# Designing a minibinder for a HEAT repeat protein

The target is a HEAT repeat domain-containing protein from Paenibacillaceae.

Target sequence: MKDLYKIINDQSKSIFTKVDEQVDEFWKWSKNEKQSYEWEVSYPNWSLLTTLVITLLETTSYDQWDQRTINNLLYIIARDNECETIIEKLSERTNNYLFLAEEALKYSDNDARWQFAHYLIKVEDRKPEVRALLYKFSEDYVEYVRKRAVEAIKTFEGYS

Starting binder: MLDDEDNRRFRRFLRTQINRVLLRRARSDDDDDDELDRELEALQKLYEAAREQARGYRRLRRRR

Predicted complex (target, then binder):
Amino acid sequence: MKDLYKIINDQSKSIFTKVDEQVDEFWKWSKNEKQSYEWEVSYPNWSLLTTLVITLLETTSYDQWDQRTINNLLYIIARDNECETIIEKLSERTNNYLFLAEEALKYSDNDARWQFAHYLIKVEDRKPEVRALLYKFSEDYVEYVRKRAVEAIKTFEGYS
Amino acid sequence: MLDDEDNRRFRRFLRTQINRVLLRRARSDDDDDDELDRELEALQKLYEAAREQARGYRRLRRRR
Repeated sequence: MKDLYKIINDQSKSIFTKVDEQVDEFWKWSKNEKQSYEWEVSYPNWSLLTTLVITLLETTSYDQWDQRTINNLLYIIARDNECETIIEKLSERTNNYLFLAEEALKYSDNDARWQFAHYLIKVEDRKPEVRALLYKFSEDYVEYVRKRAVEAIKTFEGYS
Repeated sequence: MLDDEDNRRFRRFLRTQINRVLLRRARSDDDDDDELDRELEALQKLYEAAREQARGYRRLRRRR
């Protein structure tokens, strides 16, 4: 408990550095475990990691994100494949969401790509850009990404 | 006993509350903010219990 406060309160490190260090700790842990896809339920420090990621999303914008930050965000979004809390938080800020969705189209992990397709319907004020991205995700080479995009298109068009 | 969908919604809610309390506690100038410490501990206990329940559901329905 108090160790988490010290990490969060460390004023010598930016939020970008804090996230980067905790993503690195998660990555090191994941290499020593059998691949289980149960990341949230298995990783002991998931609360600290996701608290820092959510803080980054709440206090910064896409024009402050370097490539390392973009990669860290996409990586942890892909690992948040059950609750989808991080991408839902991201969807509260339209410009950040649309920027990272374009990056996700190029990202290798389909667990990030289907989440971006799914949550595009929450971005209500940029319909032409949302529609363009949904079309791109609907042509993804992975079937599950296409499925989530088609489901989102049906909802998007049903609401006009 | 929550089903898998209700468990995910509950964990999402708890995550949001934990983040808010953790940040509020970390920003406090008072090292003796016992009310926030107790709230955070209670939330994390609930979250850990929900995580443990979720392990069985996840193995049966994973898609990859």

Every structure and binding outcome here is predicted by computation, not measured.

## Design 1: Arg62Ile

What happens when the binder's second helix trades Arg62 for a branched hydrocarbon?

Prediction: The calculation has no preference. Arg62 lies against the target's Tyr37, while isoleucine only grazes the target's Tyr144. The Tyr37 contact appears dispensable, and the starting binder stays.

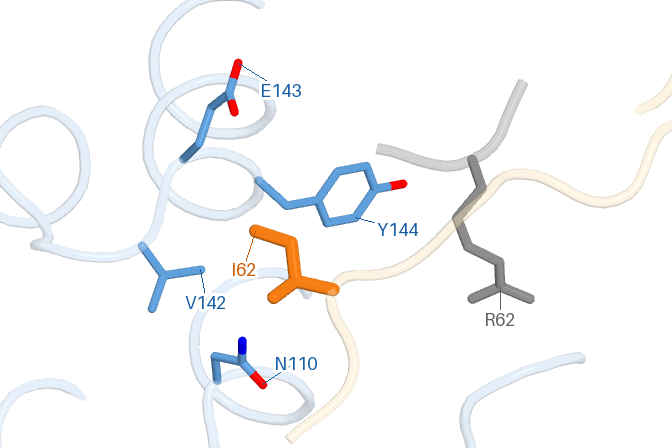
Arg62Ile near the target's Glu143 and Tyr144, with the old side chain gray (overlaid on the new pose), the new one orange and target residues blue. Dashes in these pictures mark polar contacts in a single prediction; the description keeps to bonds found in a majority of the models.

## Design 2: Leu40Tyr

Does an aromatic ring suit the binder's position 40, also in the second helix?

Prediction: It is neither favored nor disfavored. Leucine rests on the target's Tyr5 and tyrosine on its Met1, apparently an even exchange.

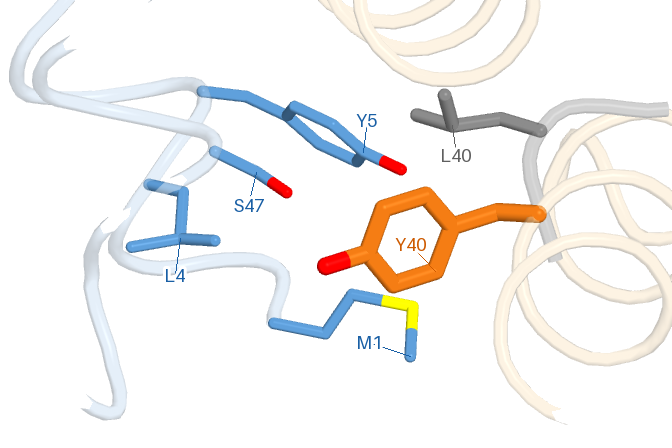
Leu40Tyr with the target's Met1, Leu4, Tyr5 and Ser47.

## Design 3: Leu40Met

What about flexible methionine there?

Prediction: The result is essentially level. Methionine gives up the target's Tyr5 and finds no lasting partner, suggesting that this position contributes little. Leu40 stays.

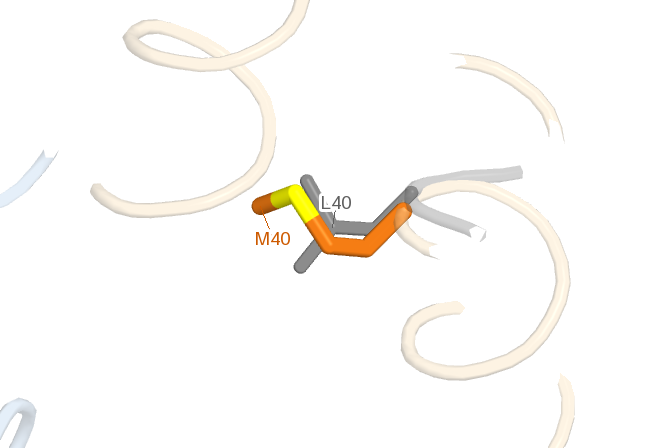
Leu40Met, with the old binder overlaid on the new pose and no target residue close enough to draw.

## Design 4: Arg11Met, Arg59Glu and Arg62Leu

How does the binder fare with three arginines replaced, one in the first helix and two in the second?

Prediction: The calculation is indifferent. Met11 packs against the target's Glu82 and Cys83 but cannot keep arginine's salt bridge to Glu40. Glu59 loses the bridge to the target's Glu38, and Leu62 only brushes its Tyr37. The binder's Arg51 now pairs with Glu38, which may compensate. None of the substitutions is kept.

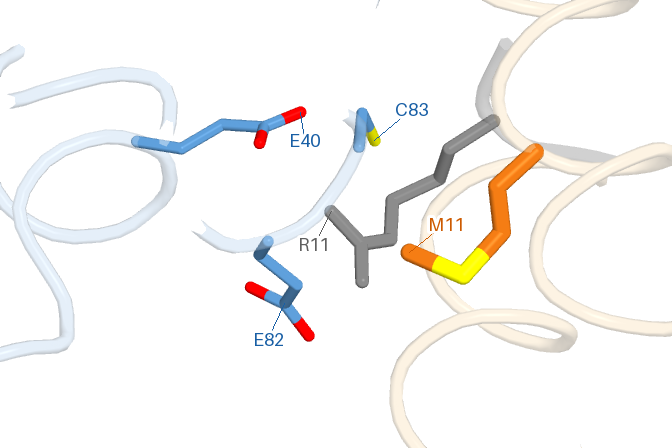
Arg11Met with the target's Glu40, Glu82 and Cys83.

## Design 5: Leu23Asp

What does a negative charge do at position 23 of the binder's first helix?

Prediction: It is disfavored, and the binder cannot be placed with confidence. Leucine only skims the target's Ile8 and Thr55, so lost contacts explain little. Aspartate may be costly to shield from water here, and it supports helices less well. Leu23 stays.

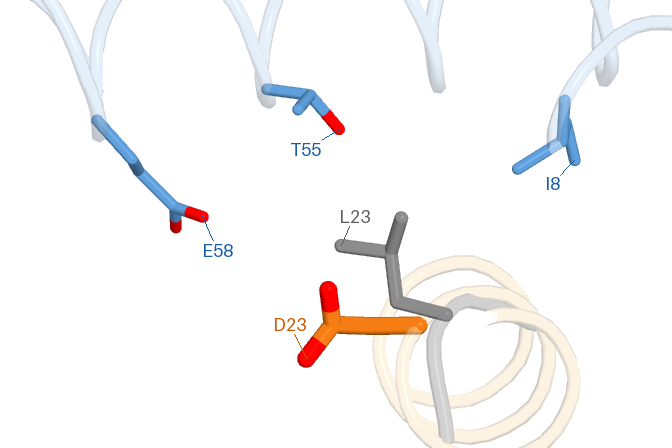
Leu23Asp, overlaid on the earlier design's pose, with the target's Ile8, Thr55 and Glu58.

## Design 6: Arg8Ser

How does a small polar residue do early in the binder's first helix?

Prediction: The calculation disfavors it and yields no reliable pose. Arg8 lies along the target's Glu82. Serine has neither its reach nor its positive charge, and either could matter beside this acidic loop. Arg8 stays.

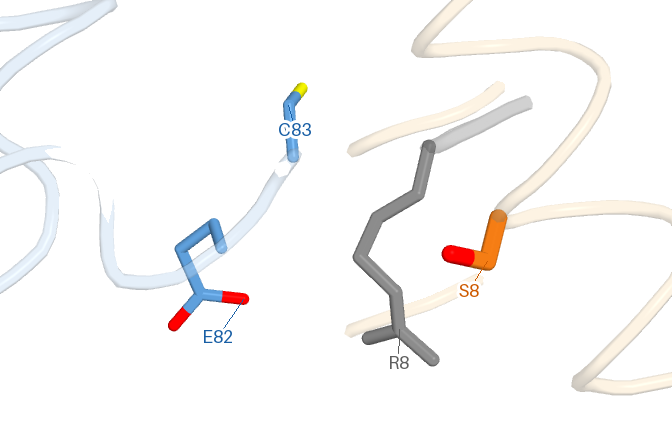
Arg8Ser with the target's Glu82 and Cys83.

## Design 7: Arg64Leu

Does a hydrophobic residue at the binder's tail make a difference?

Prediction: There is no clear change. Neither side chain holds a contact with the target, and the starting binder remains the best design so far.

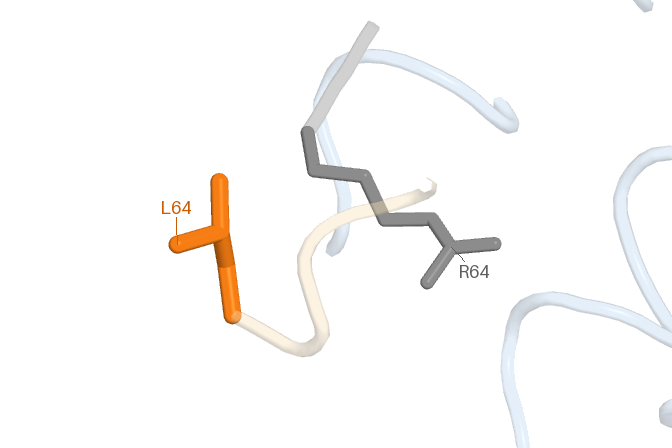
Arg64Leu, with the old binder overlaid on the new pose and no target residue within drawing range.

## Design 8: Leu22Tyr

What follows from enlarging position 22 in the binder's first helix?

Prediction: The two designs come out about even. Leucine sits against the target's Tyr5, Ile8 and Thr51. Tyrosine keeps Thr51 and exchanges the others for Met1, Leu4 and Ser47. The ring is accommodated without evident benefit and is not kept.

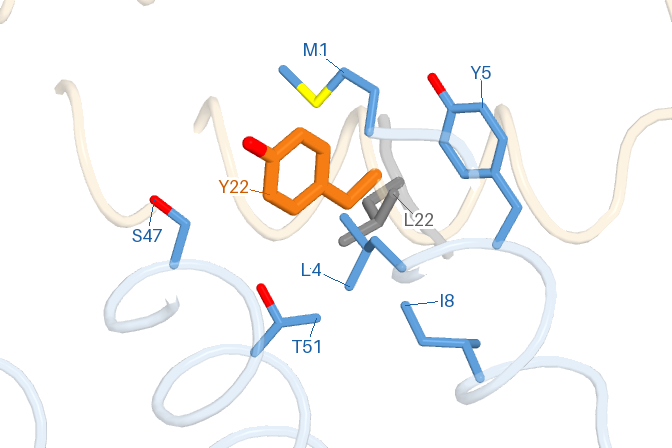
Leu22Tyr with the target's Met1, Leu4, Tyr5, Ile8, Ser47 and Thr51.

## Design 9: Leu22Ile

And if that leucine becomes its isomer?

Prediction: Isoleucine is strongly favored by the calculation. It leaves the target's Tyr5 and Ile8 to settle against Leu4, Ser47 and Thr51. Tyrosine reaches these too, so the partners alone do not explain the gain. A compact hydrocarbon branched close to the backbone may simply fit better between these target helices. This becomes the best design so far.

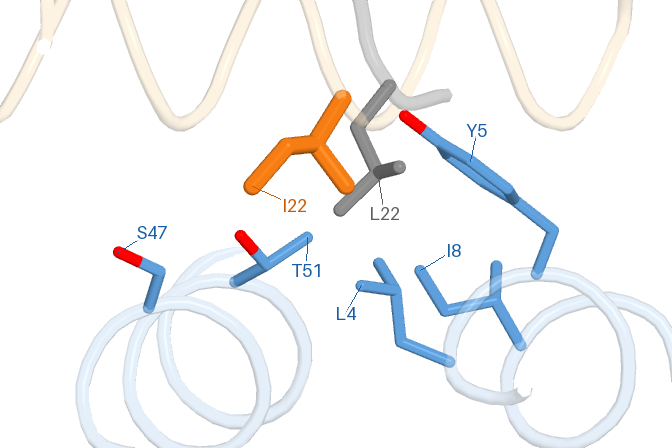
Leu22Ile with the target's Leu4, Tyr5, Ile8, Ser47 and Thr51.

## Design 10: Arg58Asn

With Ile22 in place, what does a short amide do at position 58 of the binder's second helix?

Prediction: The outcome hardly moves. Arginine's salt bridge to the target's Glu38 disappears with nothing in its place, so that pair seems expendable. The substitution is not kept.

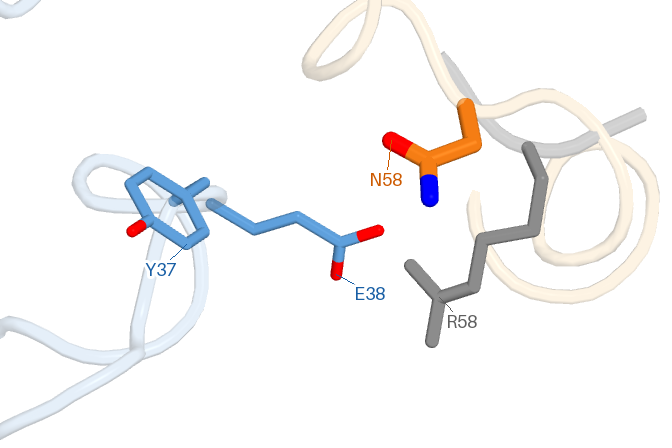
Arg58Asn with the target's Tyr37 and Glu38.

## Design 11: Arg62Lys

Does the type of positive side chain matter at the binder's position 62?

Prediction: Neither is preferred. Arg62 now touches the target's Tyr144 but sits near the like-charged Arg148. Lysine abandons both, possibly canceling a benefit and a cost. Arg62 stays.

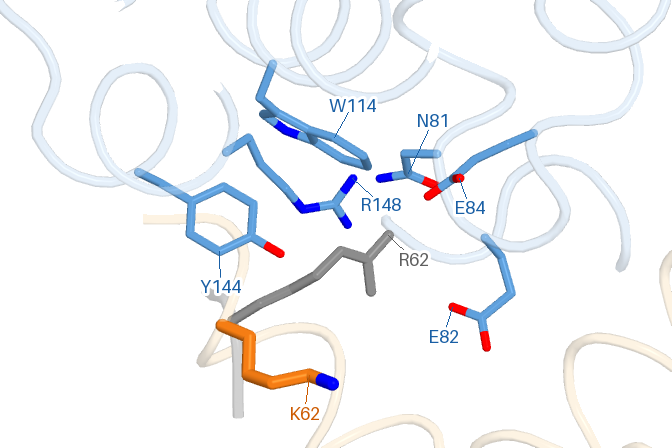
Arg62Lys with target residues including Glu82, Tyr144 and Arg148.

## Design 12: Asn19Thr, Ile22Thr and Arg63Lys

What comes of two threonines in the binder's first helix and a lysine near its end?

Prediction: The combination is strongly disfavored, and the pose shifts. Thr19 still touches the target's Ile54 but loses asparagine's hydrogen bonds to Thr50 and Thr51. Thr22, smaller and more polar than isoleucine, keeps only the target's Thr51. Lys63 drops a salt bridge to the target's Glu82. The first-helix losses are a plausible cause, though no substitution is tested alone. All are discarded.

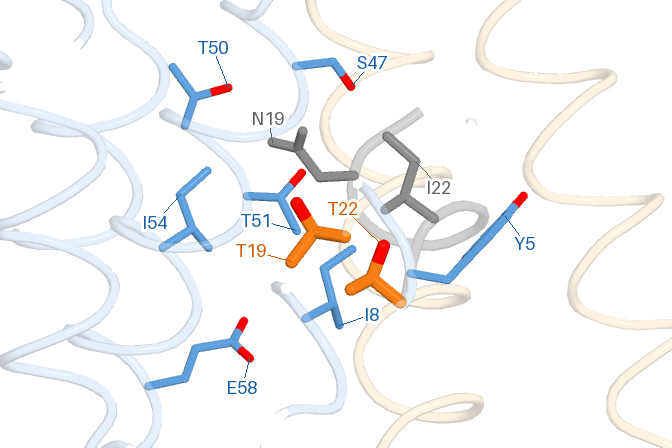
Asn19Thr and Ile22Thr with target residues including Ser47, Thr50, Thr51 and Ile54.

## Design 13: Arg15Gln, Asp30Gly and Arg51His

How does the binder respond to a substitution in each helix and another in the connecting loop?

Prediction: The calculation favors the set. Arg15 packs against the target's Trp46 and hydrogen-bonds to Ser47, whereas glutamine touches both only lightly. Position 30 has no stable target contact either way. His51 keeps arginine's contact with the target's Val41 and adds Glu38, which also gains a salt bridge from the binder's Arg55. Credit cannot be assigned from this design, and all three carry forward.

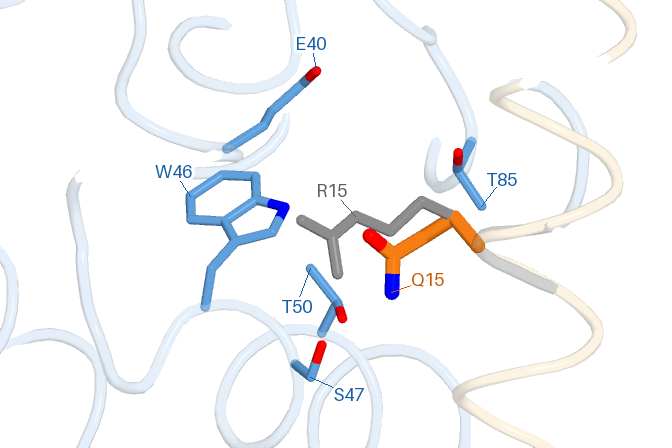
Arg15Gln with the target's Glu40, Trp46, Ser47, Thr50 and Thr85.

## Design 14: Arg64Gln

What about a neutral, polar end to the binder?

Prediction: It makes no appreciable difference. Only a glancing contact with the target's Tyr144 is lost, and Arg64 stays.

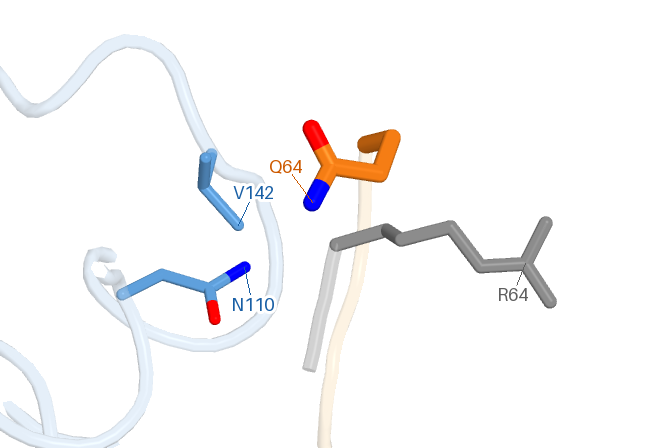
Arg64Gln with the target's Asn110 and Val142.

## Design 15: Arg61His

How does histidine fare late in the binder's second helix?

Prediction: The calculation treats the two alike. Neither residue engages the target consistently, so the best design so far stands.

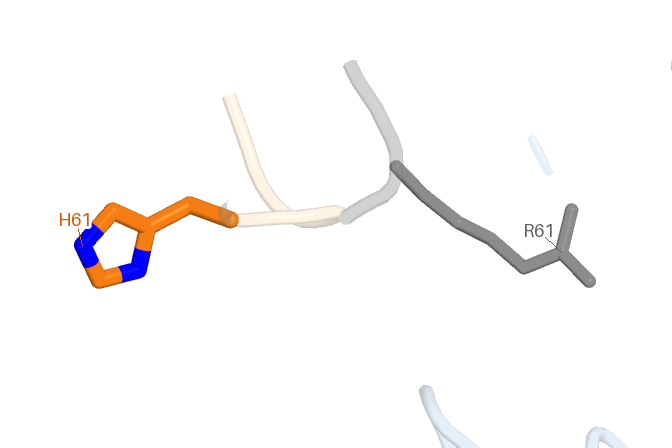
Arg61His, with the old binder overlaid on the new pose and no target residue near enough to show.

## Design 16: Gln15Arg

What happens when arginine returns to the binder's position 15?

Prediction: It is a draw, even though arginine forms a salt bridge with the target's Glu40 and a hydrogen bond with Ser47. This suggests that Design 13 owes its gain to His51, Gly30 or both. Gln15 stays.

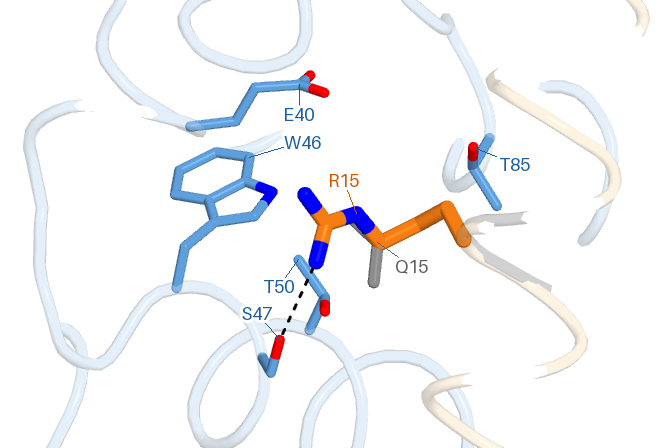
Gln15Arg with the target's Glu40, Trp46, Ser47, Thr50 and Thr85.

## Design 17: Tyr47Phe

What is the effect of removing the hydroxyl from Tyr47 in the binder's second helix?

Prediction: Phenylalanine is favored. It retains tyrosine's packing against the target's Val41 and Cys83 and adds Glu40. The hydroxyl has no hydrogen bond to the target in the best design so far, so a plain ring may sit more comfortably. Elsewhere, the binder's Arg12 gains a salt bridge to the target's Glu84, and its Gln15 and Asn19 gain hydrogen bonds to the target's Ser47. The substitution is kept.

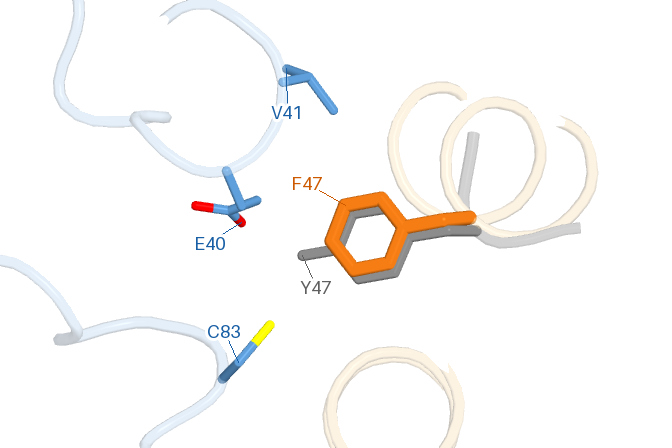
Tyr47Phe with the target's Glu40, Val41 and Cys83.

## What this target wants from a binder

Design 17 is the best overall, strongly favored over the start and with a confidently predicted interface. It carries Arg15Gln, Leu22Ile, Asp30Gly, Tyr47Phe and Arg51His.

Final binder: MLDDEDNRRFRRFLQTQINRVILRRARSDGDDDDELDRELEALQKLFEAAHEQARGYRRLRRRR

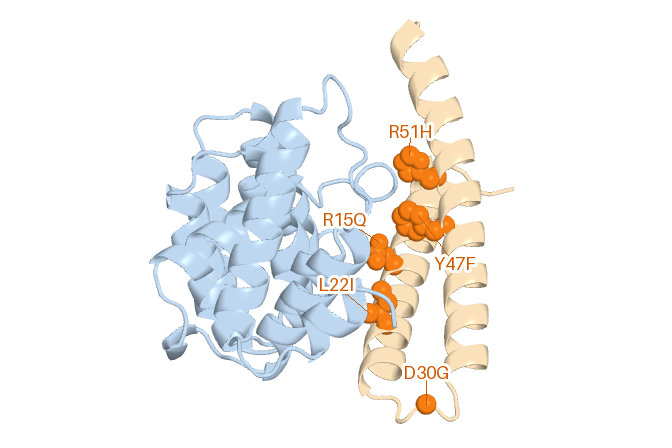
The final complex, with the target pale blue, the binder pale orange and side chains that differ from the start as orange spheres.

On the binder's first helix, the predictions favor isoleucine at 22, against the target's Leu4, Ser47 and Thr51, with Leu23 beside it. The binder's Asn19 supplies hydrogen bonds to the target's Ser47, Thr50 and Thr51. Long, positive side chains face the target's acidic residues: Arg8 meets Glu82, and Arg12, never varied, meets Glu84 and Glu88. Position 15 accepts glutamine or arginine.

On the second helix, the predictions favor phenylalanine at 47, against the target's Glu40, Val41 and Cys83. The binder's His51 packs nearby, though it is supported only as part of a set. Substitutions at binder positions 40, 58, 61, 62 and 64 change little, and an individual salt bridge is no guarantee of stronger predicted binding.

The predictions argue against aspartate at 23, serine at 8, and the combination of threonines at 19 and 22 with lysine at 63.